An arginine on one helix of the target, a globin-sensor domain-containing protein from Maricaulis, met the starting minibinder in two ways: it formed a salt bridge with an aspartate and gave a valine a surface to rest on. All structures and binding outcomes here were predicted from models of the complex, and none was measured.

Target sequence: MNDEARSLQREFFRIDEDVIDRVQHLKSRLMKYAETALETVFDHLIGNPDVAHYFEITDNITYLRAGMLAHCDELFSARFDEHYYEATEGMGERHAKLEFPAHVYTAAYSNMFARIVELAMADRRSFKTDDITALSRITHYDIELSMGAFYRHIMDKRAALSSDAQKIRHLVD

Starting binder, 71 residues: MSDREPISFEQVDELVDMMARLSPESFERLLQVAGHVFIQAAMGAPSLITQEEFRATKALLDELLEEDRRR

Predicted structure:
Amino acid sequence: MNDEARSLQREFFRIDEDVIDRVQHLKSRLMKYAETALETVFDHLIGNPDVAHYFEITDNITYLRAGMLAHCDELFSARFDEHYYEATEGMGERHAKLEFPAHVYTAAYSNMFARIVELAMADRRSFKTDDITALSRITHYDIELSMGAFYRHIMDKRAALSSDAQKIRHLVD
Amino acid sequence: MSDREPISFEQVDELVDMMARLSPESFERLLQVAGHVFIQAAMGAPSLITQEEFRATKALLDELLEEDRRR
């Protein structure tokens, strides 16, 4: 996706300069909430048979938390630069290539976001409505980018398999 | 290039493409030996993977893919 298309999509999600400035000012607080949220976000996933084997190795949850926290750092910087898009769209494509279930990814993301909001509202310096709205806009944009890349990979793979099947038929004929 | 320097997105994509080709048996061995690299590669966090880890993991993946071909 080119820069112009990305800019139009950000406008569609209503991510303007005020949203960007607001997230950047909140970043250090958001990162603390994210770190706390990630301590427990995978507790509900351990029992899921689709992913349970990834968590049978003692350290994998620690590495997954570190990776998600690194992504939060990228997102809450609110730069929306080429590095951000490579990281975010690449994450979606990599999950699709590795056949990681999409609903587990989106559930983990949802649980993390919900926990961040809980922590933010419980803090003595609780978030205002505009802070929560800004956070909602960037997180929904973020998951749209990764899931968009995920499904584009699935659709590209399906198209390639269809083309290969046609070539095999011609060889048999 | 320093062994401790982080890898690029291109290097992450190379690892992921190799990992995606593994048999289920070889994938379990990858998780046992280099689970952290698998996780960080899937998460798109090249800053958390060193050049040394990349080379070691790529060598492991080469061996596992060769073993898969022999089966």

That arginine, target R94, lay along the binder's first helix. The second helix faced target Y54 and I57, and the third lay against the target's N60–M68 stretch. Each mutant was built on the best binder so far, the working design, and every mutation refers to the binder.

F9→Y added a hydroxyl to a first-helix ring that rested on target H83, E86 and A87. The mutation was predicted to diminish binding. Tyrosine kept those neighbors and also reached R94, so the contacts did not explain the loss, though partly burying a hydroxyl may have been costly.

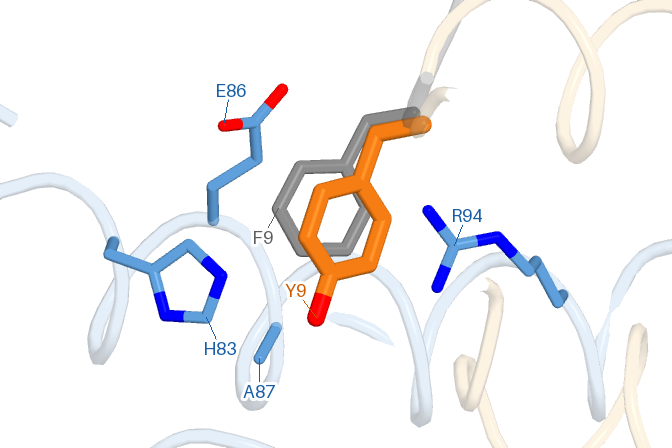
F9→Y, with the old side chain in gray, the new one in orange and target H83, E86, A87 and R94 in blue. Only one of the repeated predictions is pictured each time, with dashes for its possible hydrogen bonds; only those that persist from model to model count as bonds in the text.

E28→D shortened a second-helix acid that only grazed target H53. Expected affinity hardly moved, and glutamate stayed. Aspartate was just as marginal against H53, offering the same charge with no new partner.

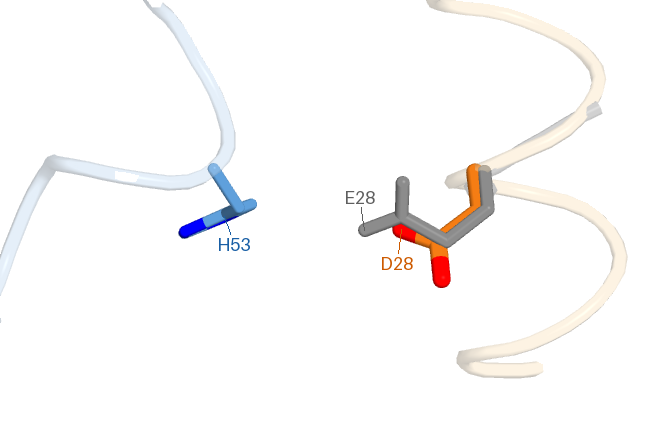
E28→D beside target H53.

Q40→Y replaced a third-helix glutamine that hydrogen-bonded to the backbone of target Y63. It was predicted to be harmless but no better, and was not kept. The ring lay against target Y63, A66 and G67, perhaps making up for the missing bond.

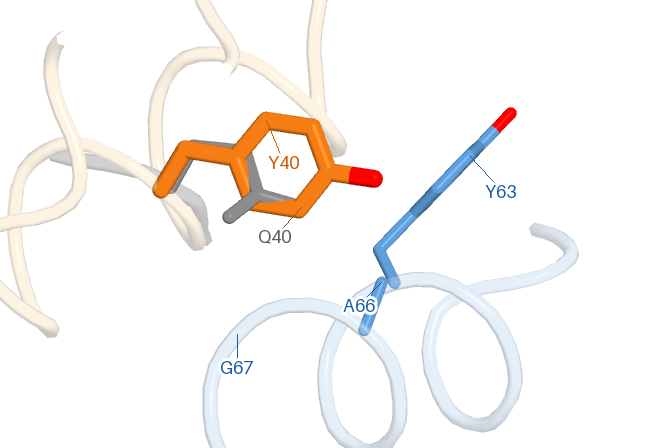
Q40→Y with target Y63, A66 and G67.

I39→M changed a third-helix residue seated against target N60, Y63 and L64. This was expected to enhance affinity, and the mutant became the working design. Methionine held those contacts and extended to target Y54 and F55. Its longer, unbranched chain probably followed the aromatic surface more closely than isoleucine could.

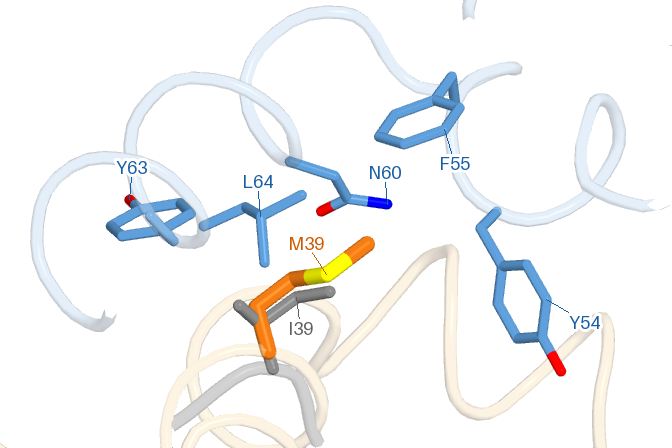
I39→M among target Y54, F55, N60, Y63 and L64.

Q40→F put a plain aromatic ring in place of the glutamine bonded to the target's Y63 backbone. The result was a predicted loss. Phenylalanine touched target Y63 and A66 but lacked tyrosine's contact with G67, and may have repaid less of the cost of the hydrogen bond.

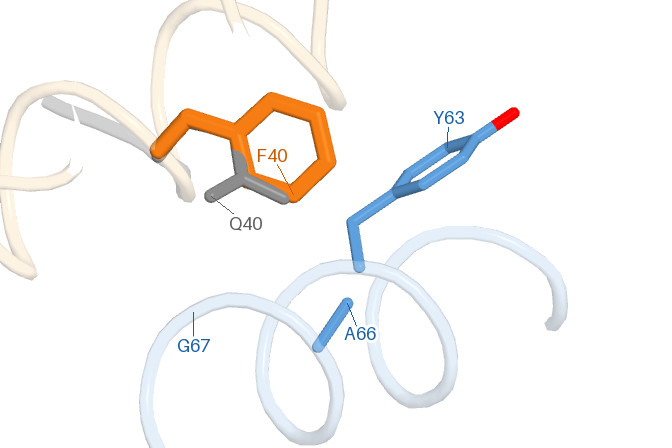
Q40→F with target Y63, A66 and G67.

A42→L enlarged a third-helix residue whose backbone hydrogen-bonded to target H95. It was predicted to boost binding and was carried forward. Leucine preserved the bond while settling against target H95 and F100, and binder M43 gained contact with target M91. The larger nonpolar side chain seemed to fill space that alanine had left open.

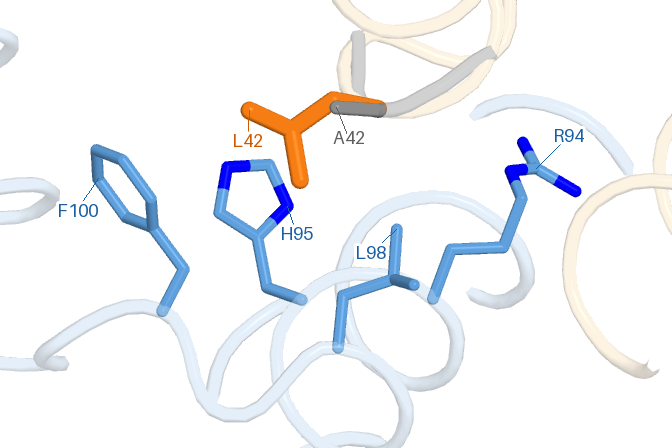
A42→L near target R94, H95, L98 and F100.

L48→W altered a loop leucine that leaned on target A66. By the model, this mutant was less likely to bind. Tryptophan spread over target A66, G67 and A70, so wider coverage was not enough; its bulk may have been awkward for the loop.

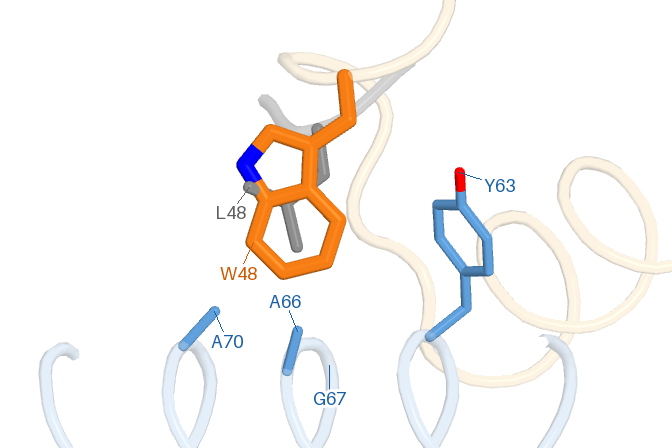
L48→W beside target Y63, A66, G67 and A70.

Q40→F was tried again, now with binder L42 present and the glutamine only brushing target Y63. Predicted binding was essentially unchanged, and Q40 stayed. The ring again met target Y63 and A66. With no steady hydrogen bond to give up in this background, the exchange probably cost less.

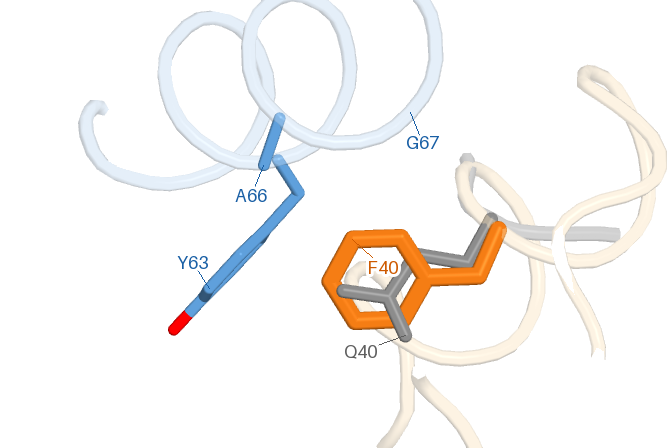
Q40→F in the L42 background, with target Y63, A66 and G67.

M39→Y replaced the methionine spanning target Y54, F55, N60, Y63 and L64. The mutation was expected to reduce affinity. Tyrosine hydrogen-bonded to the Y54 backbone and retained N60, Y63 and L64, but no longer packed against Y54 or F55. Binder L31 also lost target Y54. A rigid ring apparently fitted here less well than a flexible chain, even with an added bond.

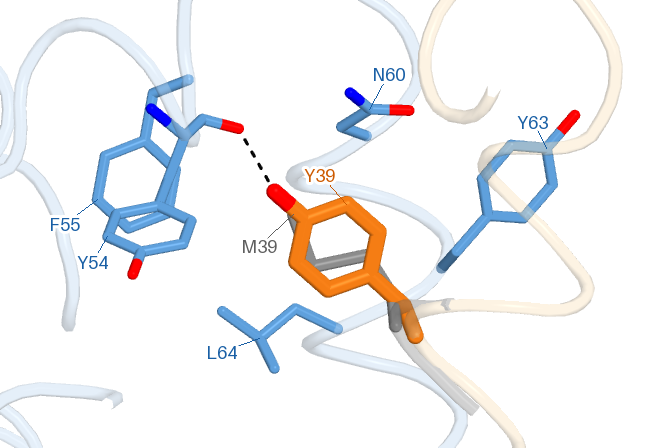
M39→Y among target Y54, F55, N60, Y63 and L64.

L48→Q made the loop residue on target A66 polar. It was predicted to be harmful. Glutamine left A66 and merely skimmed target A70. Taken with tryptophan, this suggested a preference for a medium-sized nonpolar side chain.

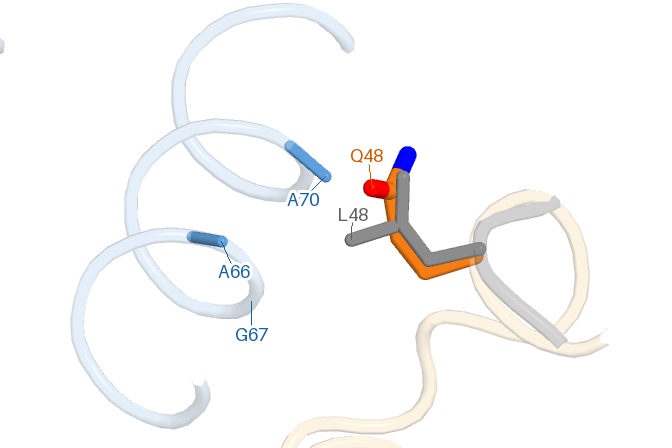
L48→Q near target A66, G67 and A70.

F9→I/L31→A/L48→H changed three separate contacts: F9 on target H83, E86 and A87, L31 on target H53 and Y54, and L48 on target A66. A large predicted loss followed. I9 touched only target R94, A31 had no steady partner, and H48 shifted to target Y63. Binder V12 and M39 also lost target R94 and Y63, respectively. Packing seemed to loosen across the interface, but no single mutation could be blamed.

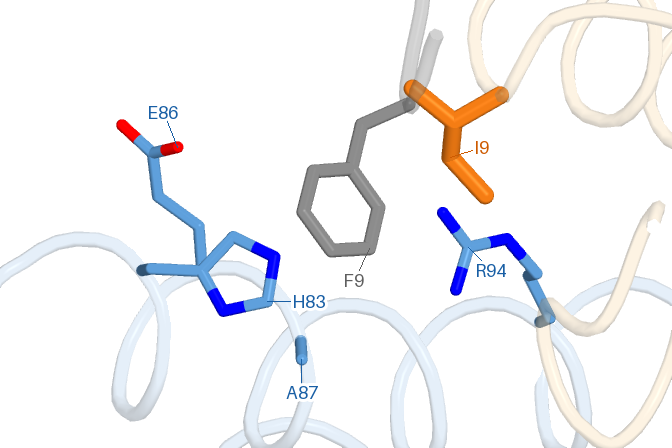
F9→I with target H83, E86, A87 and R94.

L31→A/F38→V/G44→S trimmed the leucine on target H53 and Y54 and the phenylalanine on target Y54 and L98, and gave a side chain to a loop glycine that hardly reached target A87 and R94. Together they were predicted to be helpful, and all three entered the working design. S44 hydrogen-bonded to target R94 and the A87 backbone, and nestled against A87 and M91. A31 only grazed target I57 and N60, and V38 had no lasting contact. Binder M19 picked up target L98, while binder F27 and M39 lost target Y54. The serine's bonds plausibly outweighed the lost packing, although it was never tested alone.

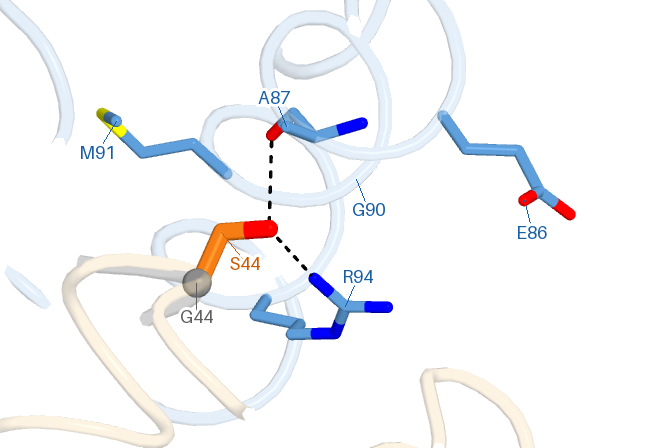
G44→S with target E86, A87, G90, M91 and R94.

M39→F/L42→D/M43→L reworked the third helix, where M39 met target N60, Y63 and L64, L42 met target H95 and F100, and M43 met target L64, G67, M68 and M91. The model made this mutant less likely to bind. F39 added target Y54 and F100; D42 bonded to H95 and lay against target L98 and F100; L43 traded M68 and M91 for target Y105. Binder S44 gained a bond to the target's M91 backbone. Placing a charge among nonpolar residues may have outweighed the additions, but the effects could not be separated.

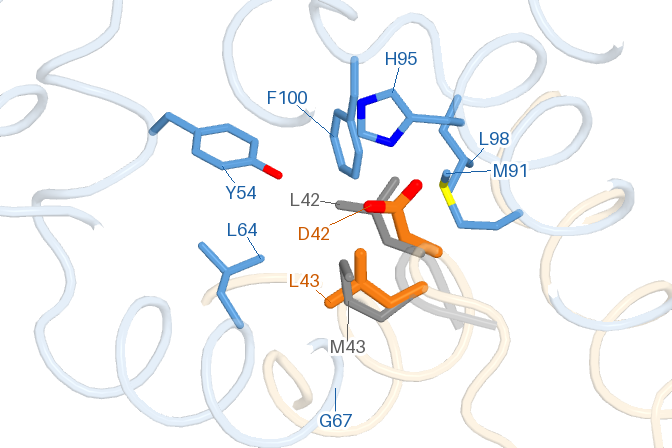
L42→D/M43→L among target Y54, L64, G67, M91, H95, L98 and F100.

F27→I removed a second-helix ring that by then made only faint contact with target L98. The prediction was neutral, and phenylalanine was retained. Isoleucine found no stable partner, and binder L42 and L48 slipped off target F100 and A66, respectively. The contacts did not explain why those losses were tolerated.

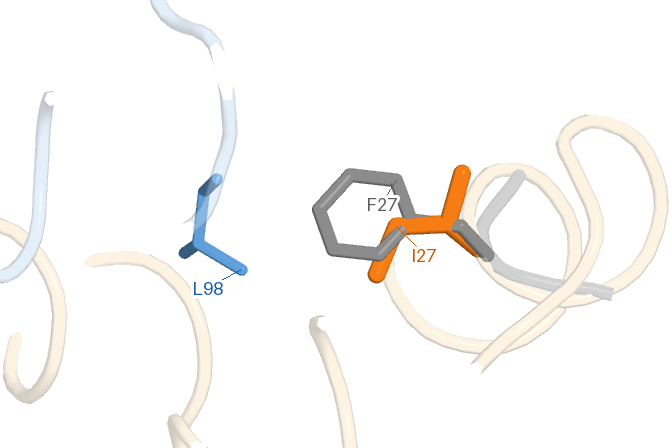
F27→I beside target L98.

V16→L lengthened a first-helix valine tucked among target R94, K97 and L98. It was predicted to diminish binding sharply. Leucine lost K97, binder M19 left L98, and binder L42 left target F100, although binder F27 gained L98 and S44 bonded to the target's M91 backbone. One extra carbon in a snug space may have shifted how the helices sat.

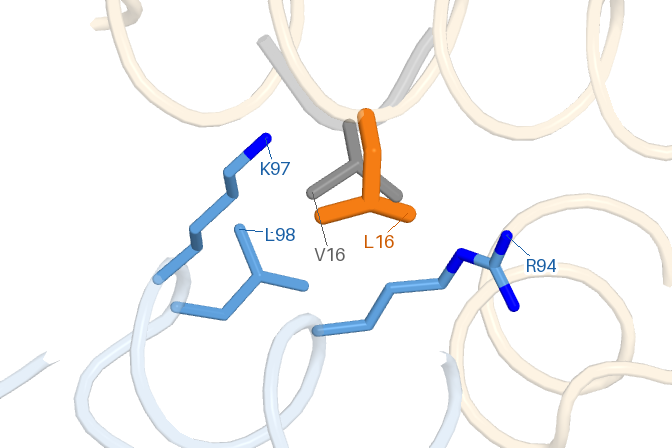
V16→L among target R94, K97 and L98.

M43→R introduced a charge where methionine lay against target L64, G67, M68 and M91. Expected affinity fell steeply. Arginine kept all of these but M91, and binder F27 regained target Y54. The likely cost was stripping water from a charged group in a nonpolar pocket that offered no salt bridge.

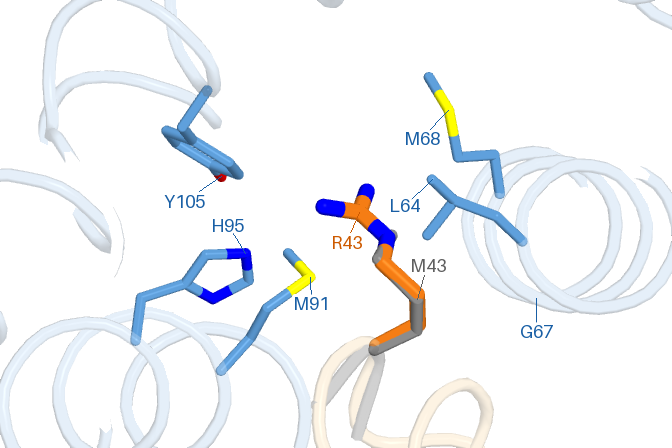
M43→R with target L64, G67, M68, M91, H95 and Y105.

E28→R reversed the charge of a residue that now lightly touched target I57. The mutation was expected to enhance affinity and was kept. Arginine lay against target E56 and formed a salt bridge with it. Binder F27 gained target H53 and Y54, and the backbone of binder A31 bonded to target N60. A long positive side chain probably suited this acidic neighbor in a way that neither glutamate nor aspartate could.

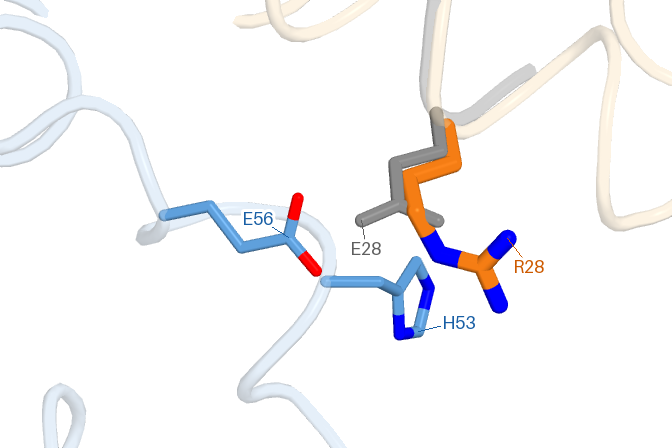
E28→R with target H53 and E56.

The best design overall carried E28→R/L31→A/F38→V/I39→M/A42→L/G44→S. By the model it was far more likely to bind than the start, and its interface was predicted with confidence.

Final sequence: MSDREPISFEQVDELVDMMARLSPESFRRLAQVAGHVVMQALMSAPSLITQEEFRATKALLDELLEEDRRR

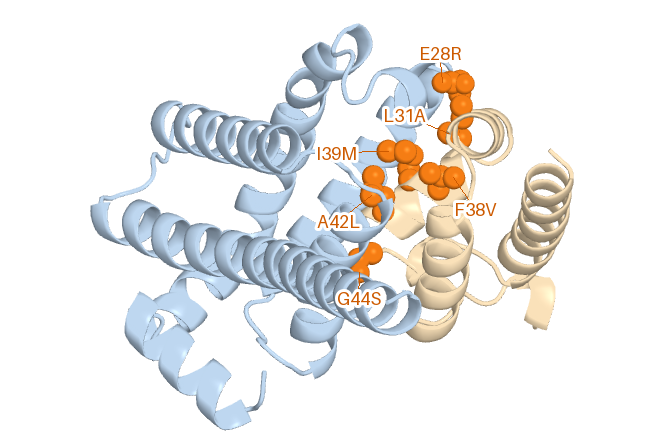
The final complex, with the target in pale blue, the binder in pale orange and side chains that differ from the start as orange spheres.

The predictions favored a nonpolar center on the binder's third helix: flexible methionine at 39 against target F55, Y63 and L64, leucine at 42 against target H95 and F100, and methionine at 43 reaching target M68 and M91. Around it they favored keeping binder F9, a compact valine at 16 and a medium-sized leucine at 48.

They also favored polar groups with definite partners. Binder R28 paired with target E56, and the unmutated D13 and D17 paired with target R94 and K97. Binder S44 bonded to target A87 and R94, though its predicted benefit was seen only together with the smaller A31 and V38. Rings at binder position 40 offered no advantage over glutamine. The changes to avoid, by the model, were above all arginine at 43 and leucine at 16, then tyrosine at 9 or 39 and a very bulky or polar residue at 48. Matching the shape and polarity of each patch appeared to matter more than touching more of the target.